# Fitting a minibinder to a ribosomal subunit interface protein

An arginine projects from a helix of the ribosomal subunit interface protein of Candidatus Komeilibacteria, offering a charged tip and a long, greasy stem. Our binder, a 71-residue pair of helices, meets the target here. All structures and binding effects below come from evaluating computer models, not from measurement.

Target sequence: MEYQVYSKNVFVTDSLSEYLRMKMAHIDKLSVNPIACRVDVSRDAHHRKGEVFRIEINMTVPNRLLRIVEVQSDMRAAIDIATDKLLEQLKKYKSKAIDLRRGFSRLFKRQRRNSR

Starting binder: SRRRIRRLMRRLFRLYRRFEAAEEEHERMEEEEEASEEEIEEIEELINILFFKMLSTMAKLAMAIEALLNQ

Computed backbone of the complex, before any changes:
């Protein structure tokens, strides 16, 4: 899936970009066909240590915006936690959408039987 | 643009025809034929994939129409 990465006060190395891509590949397997996805990574300019790395993921799916924000002391940890939470929210979204689809399928099949 | 709306409409129609065909095949598997669990799972996964593609296409279409009306 395509997503755009924006950064502030942090350098996104090729290694970090690949790590993010690997984690986001699990989300691709859900096949929910998101409309857009934006990833913002940053480092707090006002603190020297601690939880200074922030990631925000904004994913648009039909009828919903999924927003995850995580702050950690390590950028890879922030990516891990944020993508895991996004995956959980997408699984719930997918389950609800499939329930709706199955409702449509039952009505569709009943209509075809009645028209015979 | 109107061209984008036309493209999205054509895509939605193509997706709907595929979705309808897959639903009909699933119904036939339930009514008339012995189908394996694997075949049933495959057709259900296809139906779900097409459904999500239709949802996304409808959302993009709504956005394109709104953009045209707000110009």
């Amino acid at each position: 899936m395509e997503y755009q990465v924006y950064s502030k006060n942090v350098f996104v190395t090729d290694s970090l970009s690949e790590y993010l891509r690997m984690k986001m590949a699990h989300i691709d397997k859900l096949s929910v066909n998101p409309i857009a996805c934006r990833v913002d990574v940053s480092r707090d300019a006002h603190h020297r240590k601690g939880e200074v790395f922030r990631i925000e993921i904004n994913m648009t799916v039909p009828n919903r915006l999924l927003r995850i924000v995580e702050v950690q002391s390590d950028m890879r940890a922030a990516i891990d936690i944020a993508t895991d939470k996004l995956l959980e929210q997408l699984k719930k979204y997918k389950s609800k959408a499939i329930d709706l689809r199955r409702g449509f399928s039952r009505l569709f099949k009943r209509q075809r039987r009645n028209s015979r | 643009s109107r061209r984008r709306i036309r493209r999205l409409m054509r895509r939605l129609f193509r997706l709907y025809r595929r979705f309808e065909a897959a639903e009909e095949e699933h119904e036939r598997m339930e009514e008339e034929e012995e189908a394996s669990e694997e075949e049933i799972e495959e057709i259900e996964e296809l139906i779900n994939i097409l459904f999500f593609k239709m949802l996304s296409t409808m959302a993009k279409l709504a956005m394109a129409i709104e953009a045209l009306l707000n110009q």

That arginine, target Arg101, forms a salt bridge with binder Glu23 and a hydrogen bond with binder Asn48. Nearby, binder Phe52 nestles among target Val32, Lys94, Ala97 and Ile98.

## Round 1

L46Y/I47V/K53Q/S56T makes the modelled interaction stronger. Binder Val47 still rests against target Arg101, and Thr56 preserves the hydrogen bond to target Asn33's backbone. Gln53 only grazes Asn33, and Tyr46 makes no lasting contact.

Elsewhere, binder Glu44 gains a salt bridge to Arg101, while His26 and Lys60 release target Lys109 and Ile35, respectively. No mutation can be credited alone; all four carry forward.

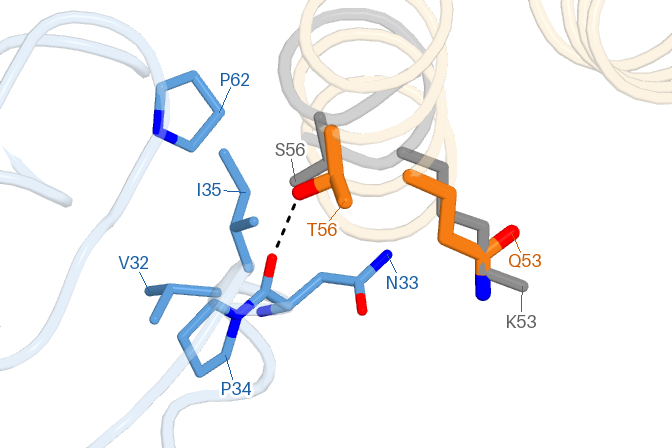
S56T and K53Q beside target Asn33 and Ile35, with old side chains gray, new ones orange and target residues blue. Only one of the repeated predictions is pictured each time, with dashes for its possible hydrogen bonds; some don't hold up in repeat predictions, and the text doesn't count them.

## Round 2

With F19Y/E44V/V47D/F52L, the modelled interaction gets weaker. Binder Val44 cannot keep glutamate's salt bridges to target Arg101 and Arg102, and Leu52 reaches only Lys94 of phenylalanine's partners. These losses probably outweigh new contacts with target Phe104 and Phe108.

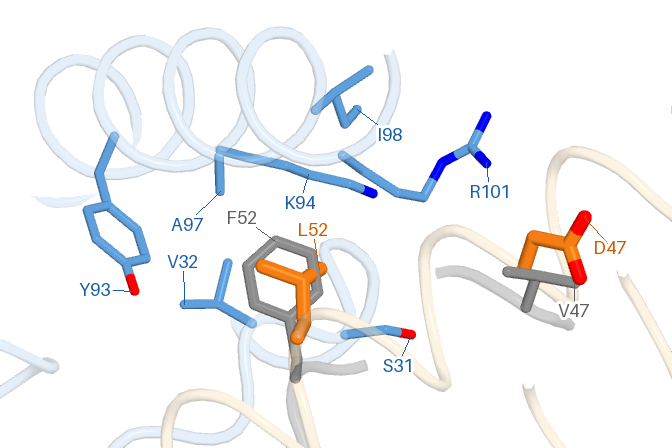
F52L and V47D near target Val32, Lys94, Ile98 and Arg101.

## Round 3

E23K/E27W/N48R/A59K weakens the modelled interaction greatly, leaving no reliable pose. Binder Glu23 and Asn48 both engage target Arg101, so positive replacements plausibly introduce repulsion.

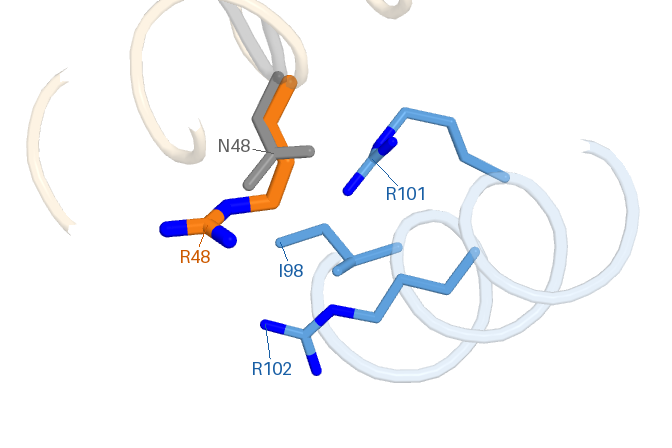
N48R overlaid on the earlier pose, near target Ile98, Arg101 and Arg102.

## Round 4

After E24L/L68Y, the modelled interaction is essentially unchanged. Binder Glu24 touches target Arg112 in the starting model, but here neither position holds a steady contact, before or after mutation. Neither change is kept.

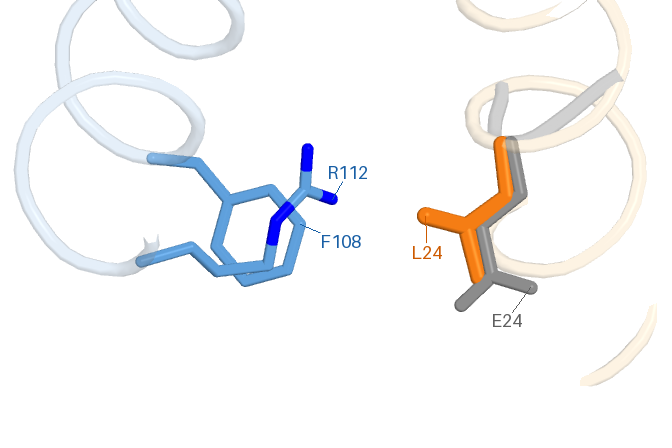
E24L with target Phe108 and Arg112.

## Round 5

F19E/I49N leaves the modelled interaction much weaker and the pose uncertain. Binder Phe19 had leaned on target Arg101, while Ile49 brushed target Ser31. Glutamate might seem a natural partner for arginine, but it may be unable to replace a ring's broad packing surface.

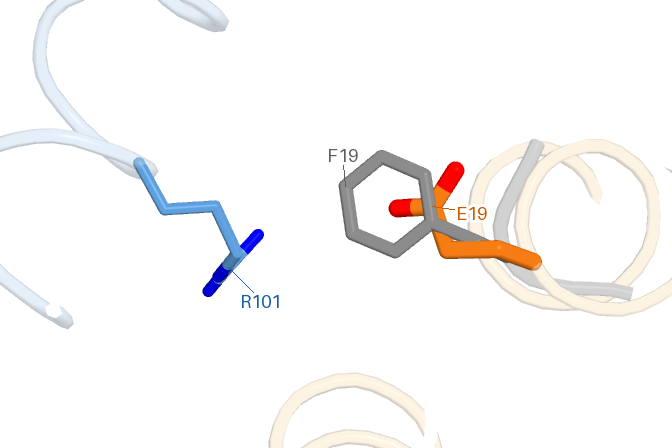
F19E beside target Arg101.

## Round 6

E23Q/E27R/F51M/F52R makes the modelled interaction far weaker, with no dependable pose. The binder gives up acids that pair with target Arg101 and Arg112, along with the rings covering target Ala97. Lost packing and charge repulsion could both contribute.

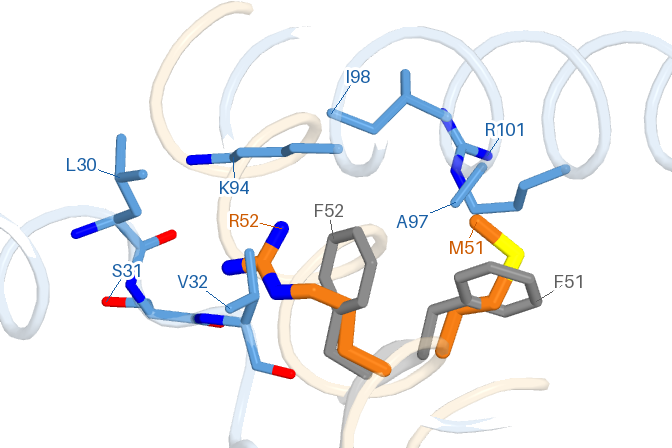
F52R and F51M overlaid on the earlier pose, near target Val32, Ala97 and Arg101.

## Round 7

Under I49V/A59L, the modelled interaction weakens sharply. Binder position 49 still skims target Ser31, whereas Leu59 trades alanine's contact with target Pro62 for Ile35. Leucine may be too bulky here, but binder Thr56 actually gains contacts, so the size of the loss is unexplained.

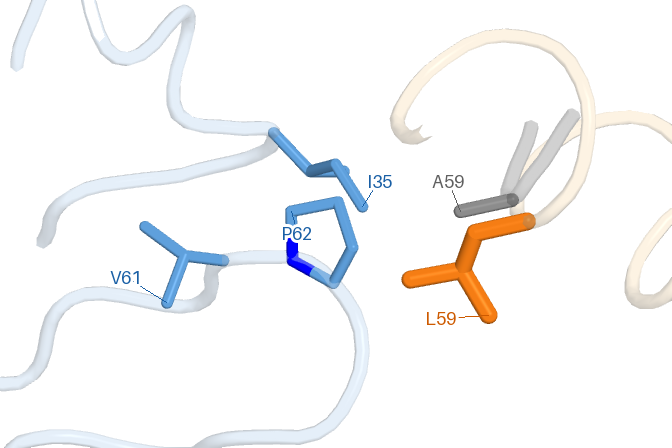
A59L among target Ile35, Val61 and Pro62.

## Round 8

E30D/F52Y yields a much weaker modelled interaction and no trustworthy pose. Shortening binder Glu30 may break its salt bridge to target Lys109. Tyrosine adds a hydroxyl where Phe52 occupies a largely nonpolar patch, and burying that group without a partner could be costly.

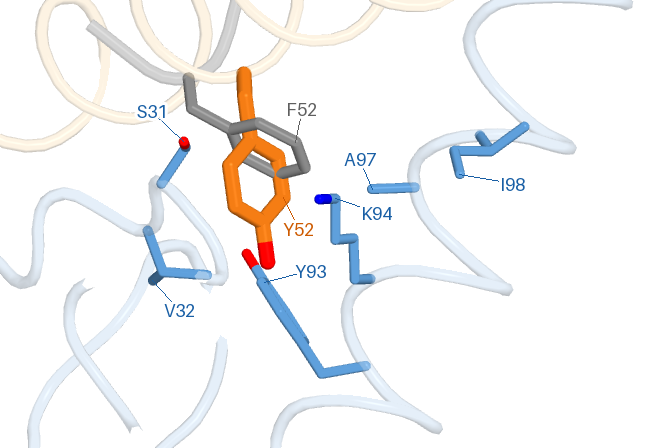
F52Y amid target Val32, Lys94, Ala97 and Ile98.

## Round 9

With F19L/E23D/E30Q/A59L, the modelled interaction becomes far weaker, and the binder cannot be placed confidently. The replaced residues had touched target Arg101, Ser105, Lys109 and Pro62, so the damage may be spread across the site.

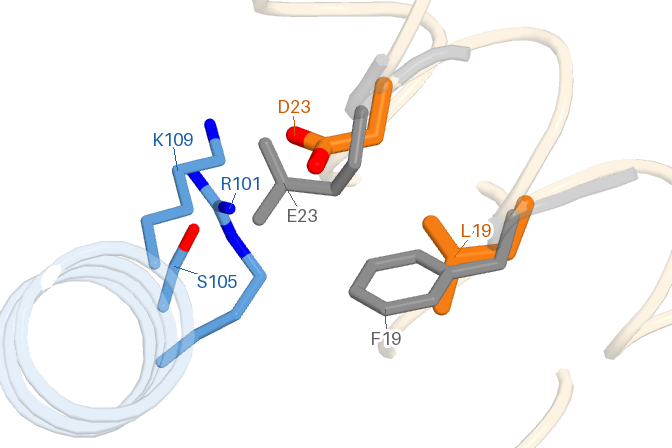
E23D and F19L near target Arg101, Ser105 and Lys109.

## Round 10

E30D/I49F weakens the modelled interaction. Binder Asp30, one carbon shorter than glutamate, loses the salt bridge to target Lys109, and Phe49 finds no stable partner. Round 8 shares E30D and fares worse, which casts suspicion on F52Y without isolating it.

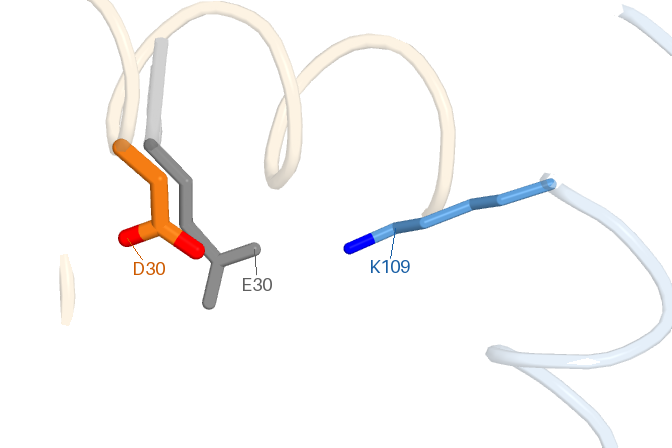
E30D beside target Lys109.

## Round 11

E27R/E45Q gives a weaker modelled interaction. Binder Arg27 still lies against target Lys109 but forfeits the salt bridge to Arg112, and Gln45 loses a faint contact with target Lys94. Removing negative charge probably suits this basic surface poorly.

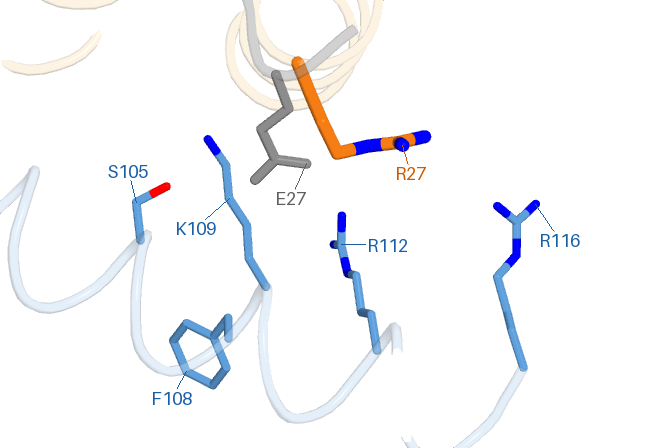
E27R near target Phe108, Lys109 and Arg112.

## Round 12

After F19D/E44W/F51N/T56Y, the modelled interaction is far weaker and the pose unresolved. Binder Phe19, Glu44 and Phe51 all contact target Arg101, so replacing them likely strips away both packing and charge pairing.

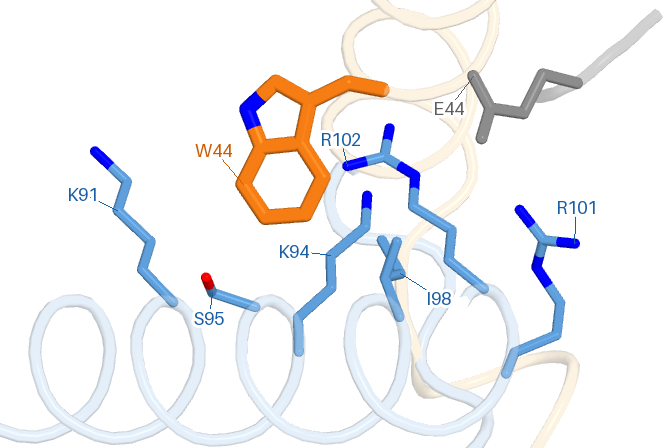
E44W overlaid on the earlier pose, near target Ile98, Arg101 and Arg102.

## Round 13

The modelled interaction under E44A/E45Q/F52L/Q53I gets weaker. As in round 2, binder position 44 loses its salt bridges and Leu52 retains only target Lys94. Because these losses coincide both times, their costs cannot be separated.

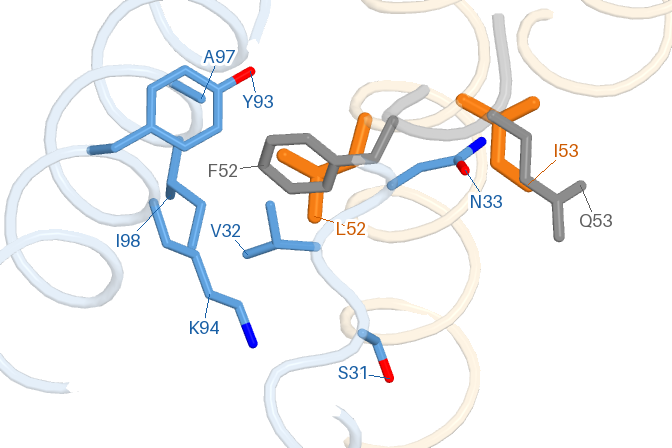
F52L and Q53I near target Val32, Asn33 and Lys94.

## Round 14

F51D/L55A greatly weakens the modelled interaction, and no convincing pose emerges. Binder Phe51 had covered target Ala97 and Arg101, while Leu55 met target Pro62. The smaller replacements probably leave those surfaces poorly filled, despite aspartate's complementary charge.

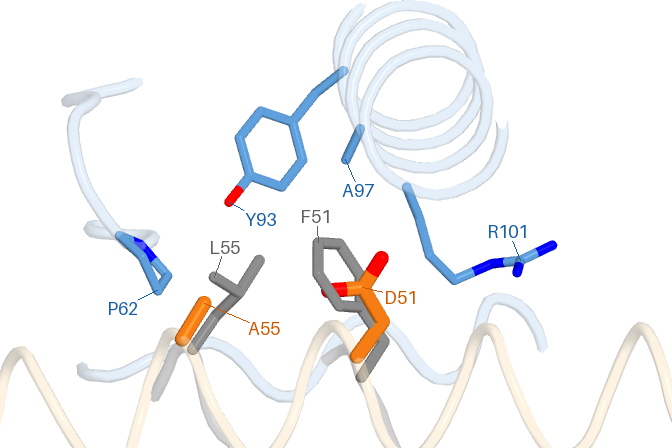
F51D and L55A overlaid on the earlier pose, near target Pro62, Ala97 and Arg101.

## Round 15

With E44D/N48Y/F51N/T56Y, the modelled interaction is much weaker. Without a reliable pose, the cause is speculative: the binder loses its Phe51 ring, and Tyr56 may crowd the target's Asn33 loop.

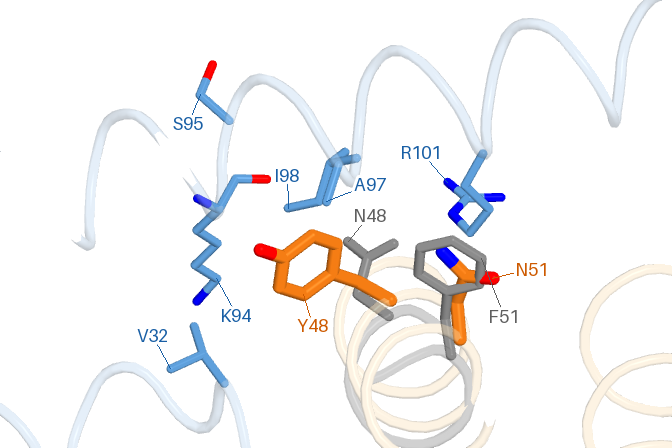
N48Y and F51N overlaid on the earlier pose, near target Ala97, Ile98 and Arg101.

## Round 16

E23N/E27Y/E44D/N48F makes the modelled interaction weaker. Binder Phe48 spreads over target Val32, Lys94, Ala97 and Ile98, apparently displacing binder Phe52 toward target Pro62. Target Arg101 loses its bonds to binder positions 23 and 48, and salt bridges to target Arg102 and Arg112 disappear. The added packing seems insufficient compensation.

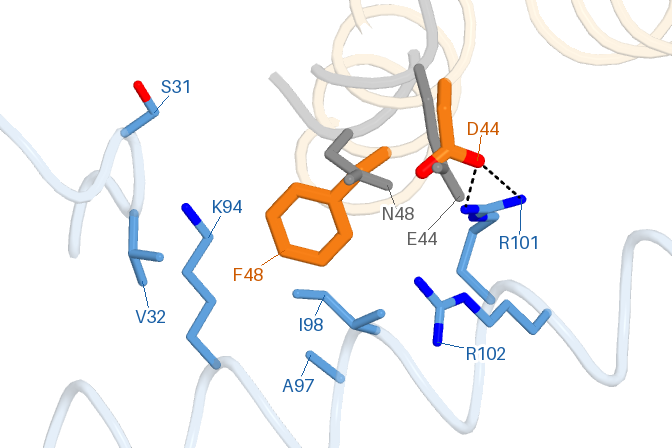
N48F and E44D near target Val32, Ile98, Arg101 and Arg102.

## Round 17

With F19Y/I43A, the modelled interaction gets stronger. Binder Tyr19 rests on target Arg101 as phenylalanine did, and position 43 has no steady contact in either form. The contacts do not explain the gain or show which mutation supplies it. Both join the best design so far.

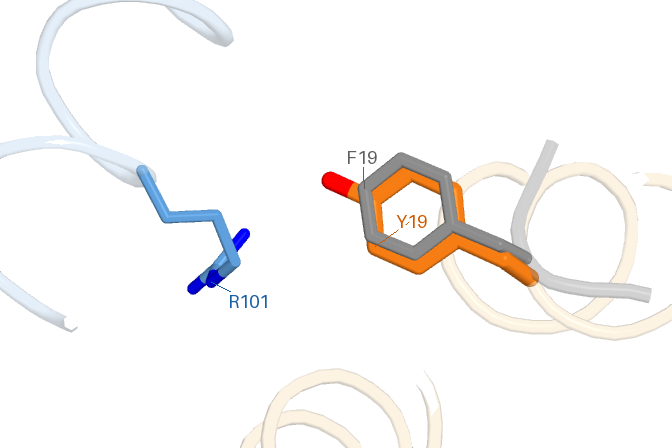
F19Y beside target Arg101.

## Round 18

E24L/F51Y leaves the modelled interaction about level with the best design so far. Binder Tyr51 preserves the packing against target Ala97 and Arg101, suggesting room for a hydroxyl, while Leu24 has no regular partner. Neither is retained.

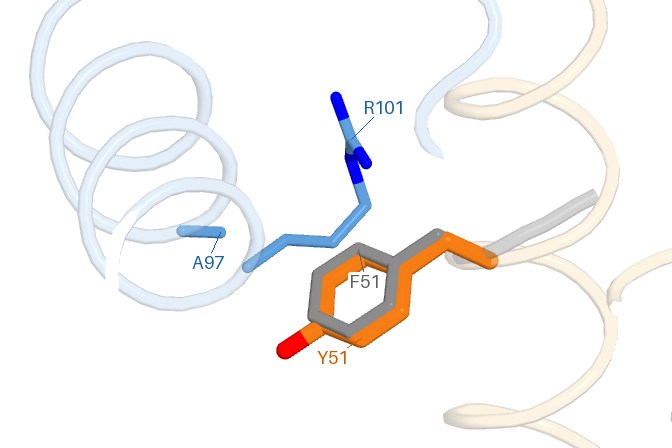
F51Y beside target Ala97 and Arg101.

## Round 19

R11Y/F51Y/F52H/T56S makes the modelled interaction far weaker. The binder shifts pose: Tyr51 now meets target Lys96, Asp99 and Leu100, while His52, Ser56 and Tyr11 lack steady contacts. Since F51Y is tolerated in round 18, replacing Phe52 or Thr56 is a likelier cause.

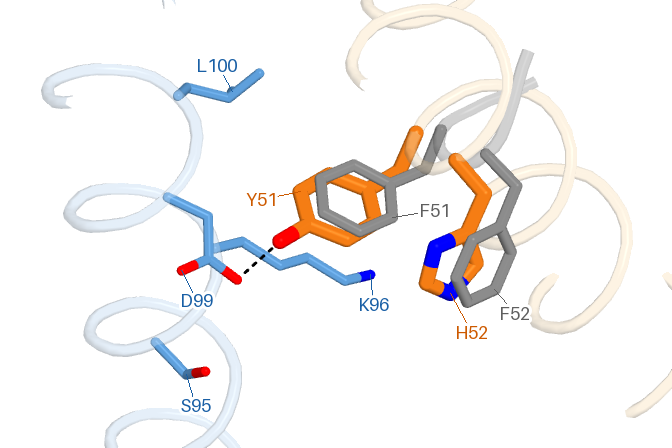
F51Y and F52H, with the old binder overlaid on the new pose, near target Lys96, Asp99 and Leu100.

## What this target wants

The best design overall comes from round 17 and carries F19Y/I43A/L46Y/I47V/K53Q/S56T. Its modelled interaction is far stronger than the starting binder's, and its interface is confidently predicted.

Final binder: SRRRIRRLMRRLFRLYRRYEAAEEEHERMEEEEEASEEEIEEAEEYVNILFFQMLTTMAKLAMAIEALLNQ

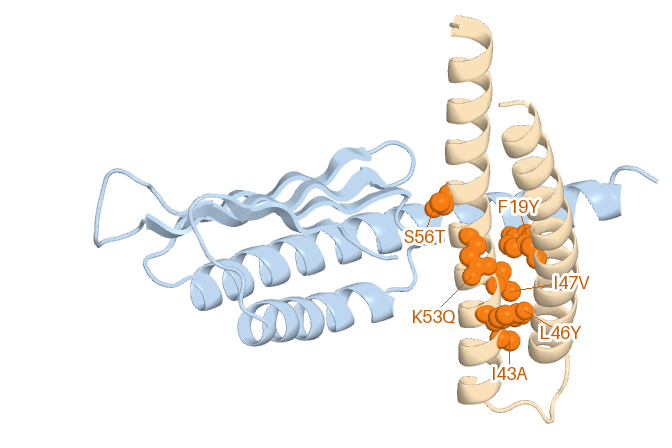
The final complex, with the target pale blue, the binder pale orange and side chains that differ from the start as orange spheres.

The predictions favor surrounding target Arg101 with mixed chemistry. The binder supplies aromatic rings at 19 and 51, a compact hydrophobic residue at 47, a hydrogen bond from Asn48 and glutamates at 23 and 44. Glutamates at binder positions 27 and 30 also appear to suit the basic stretch around target Lys109.

They also favor binder Phe52 in the patch between target Val32 and Ile98. Along the target's loops, binder Leu55 and a small Ala59 fit against Pro62, while Thr56 hydrogen-bonds to Asn33's backbone.

The models argue against removing the interface acids or making them positive, giving up the rings at 19 and 51, replacing Phe52, and adding bulk at 48, 56 or 59. Because every round combines mutations, these preferences for individual positions remain inferences.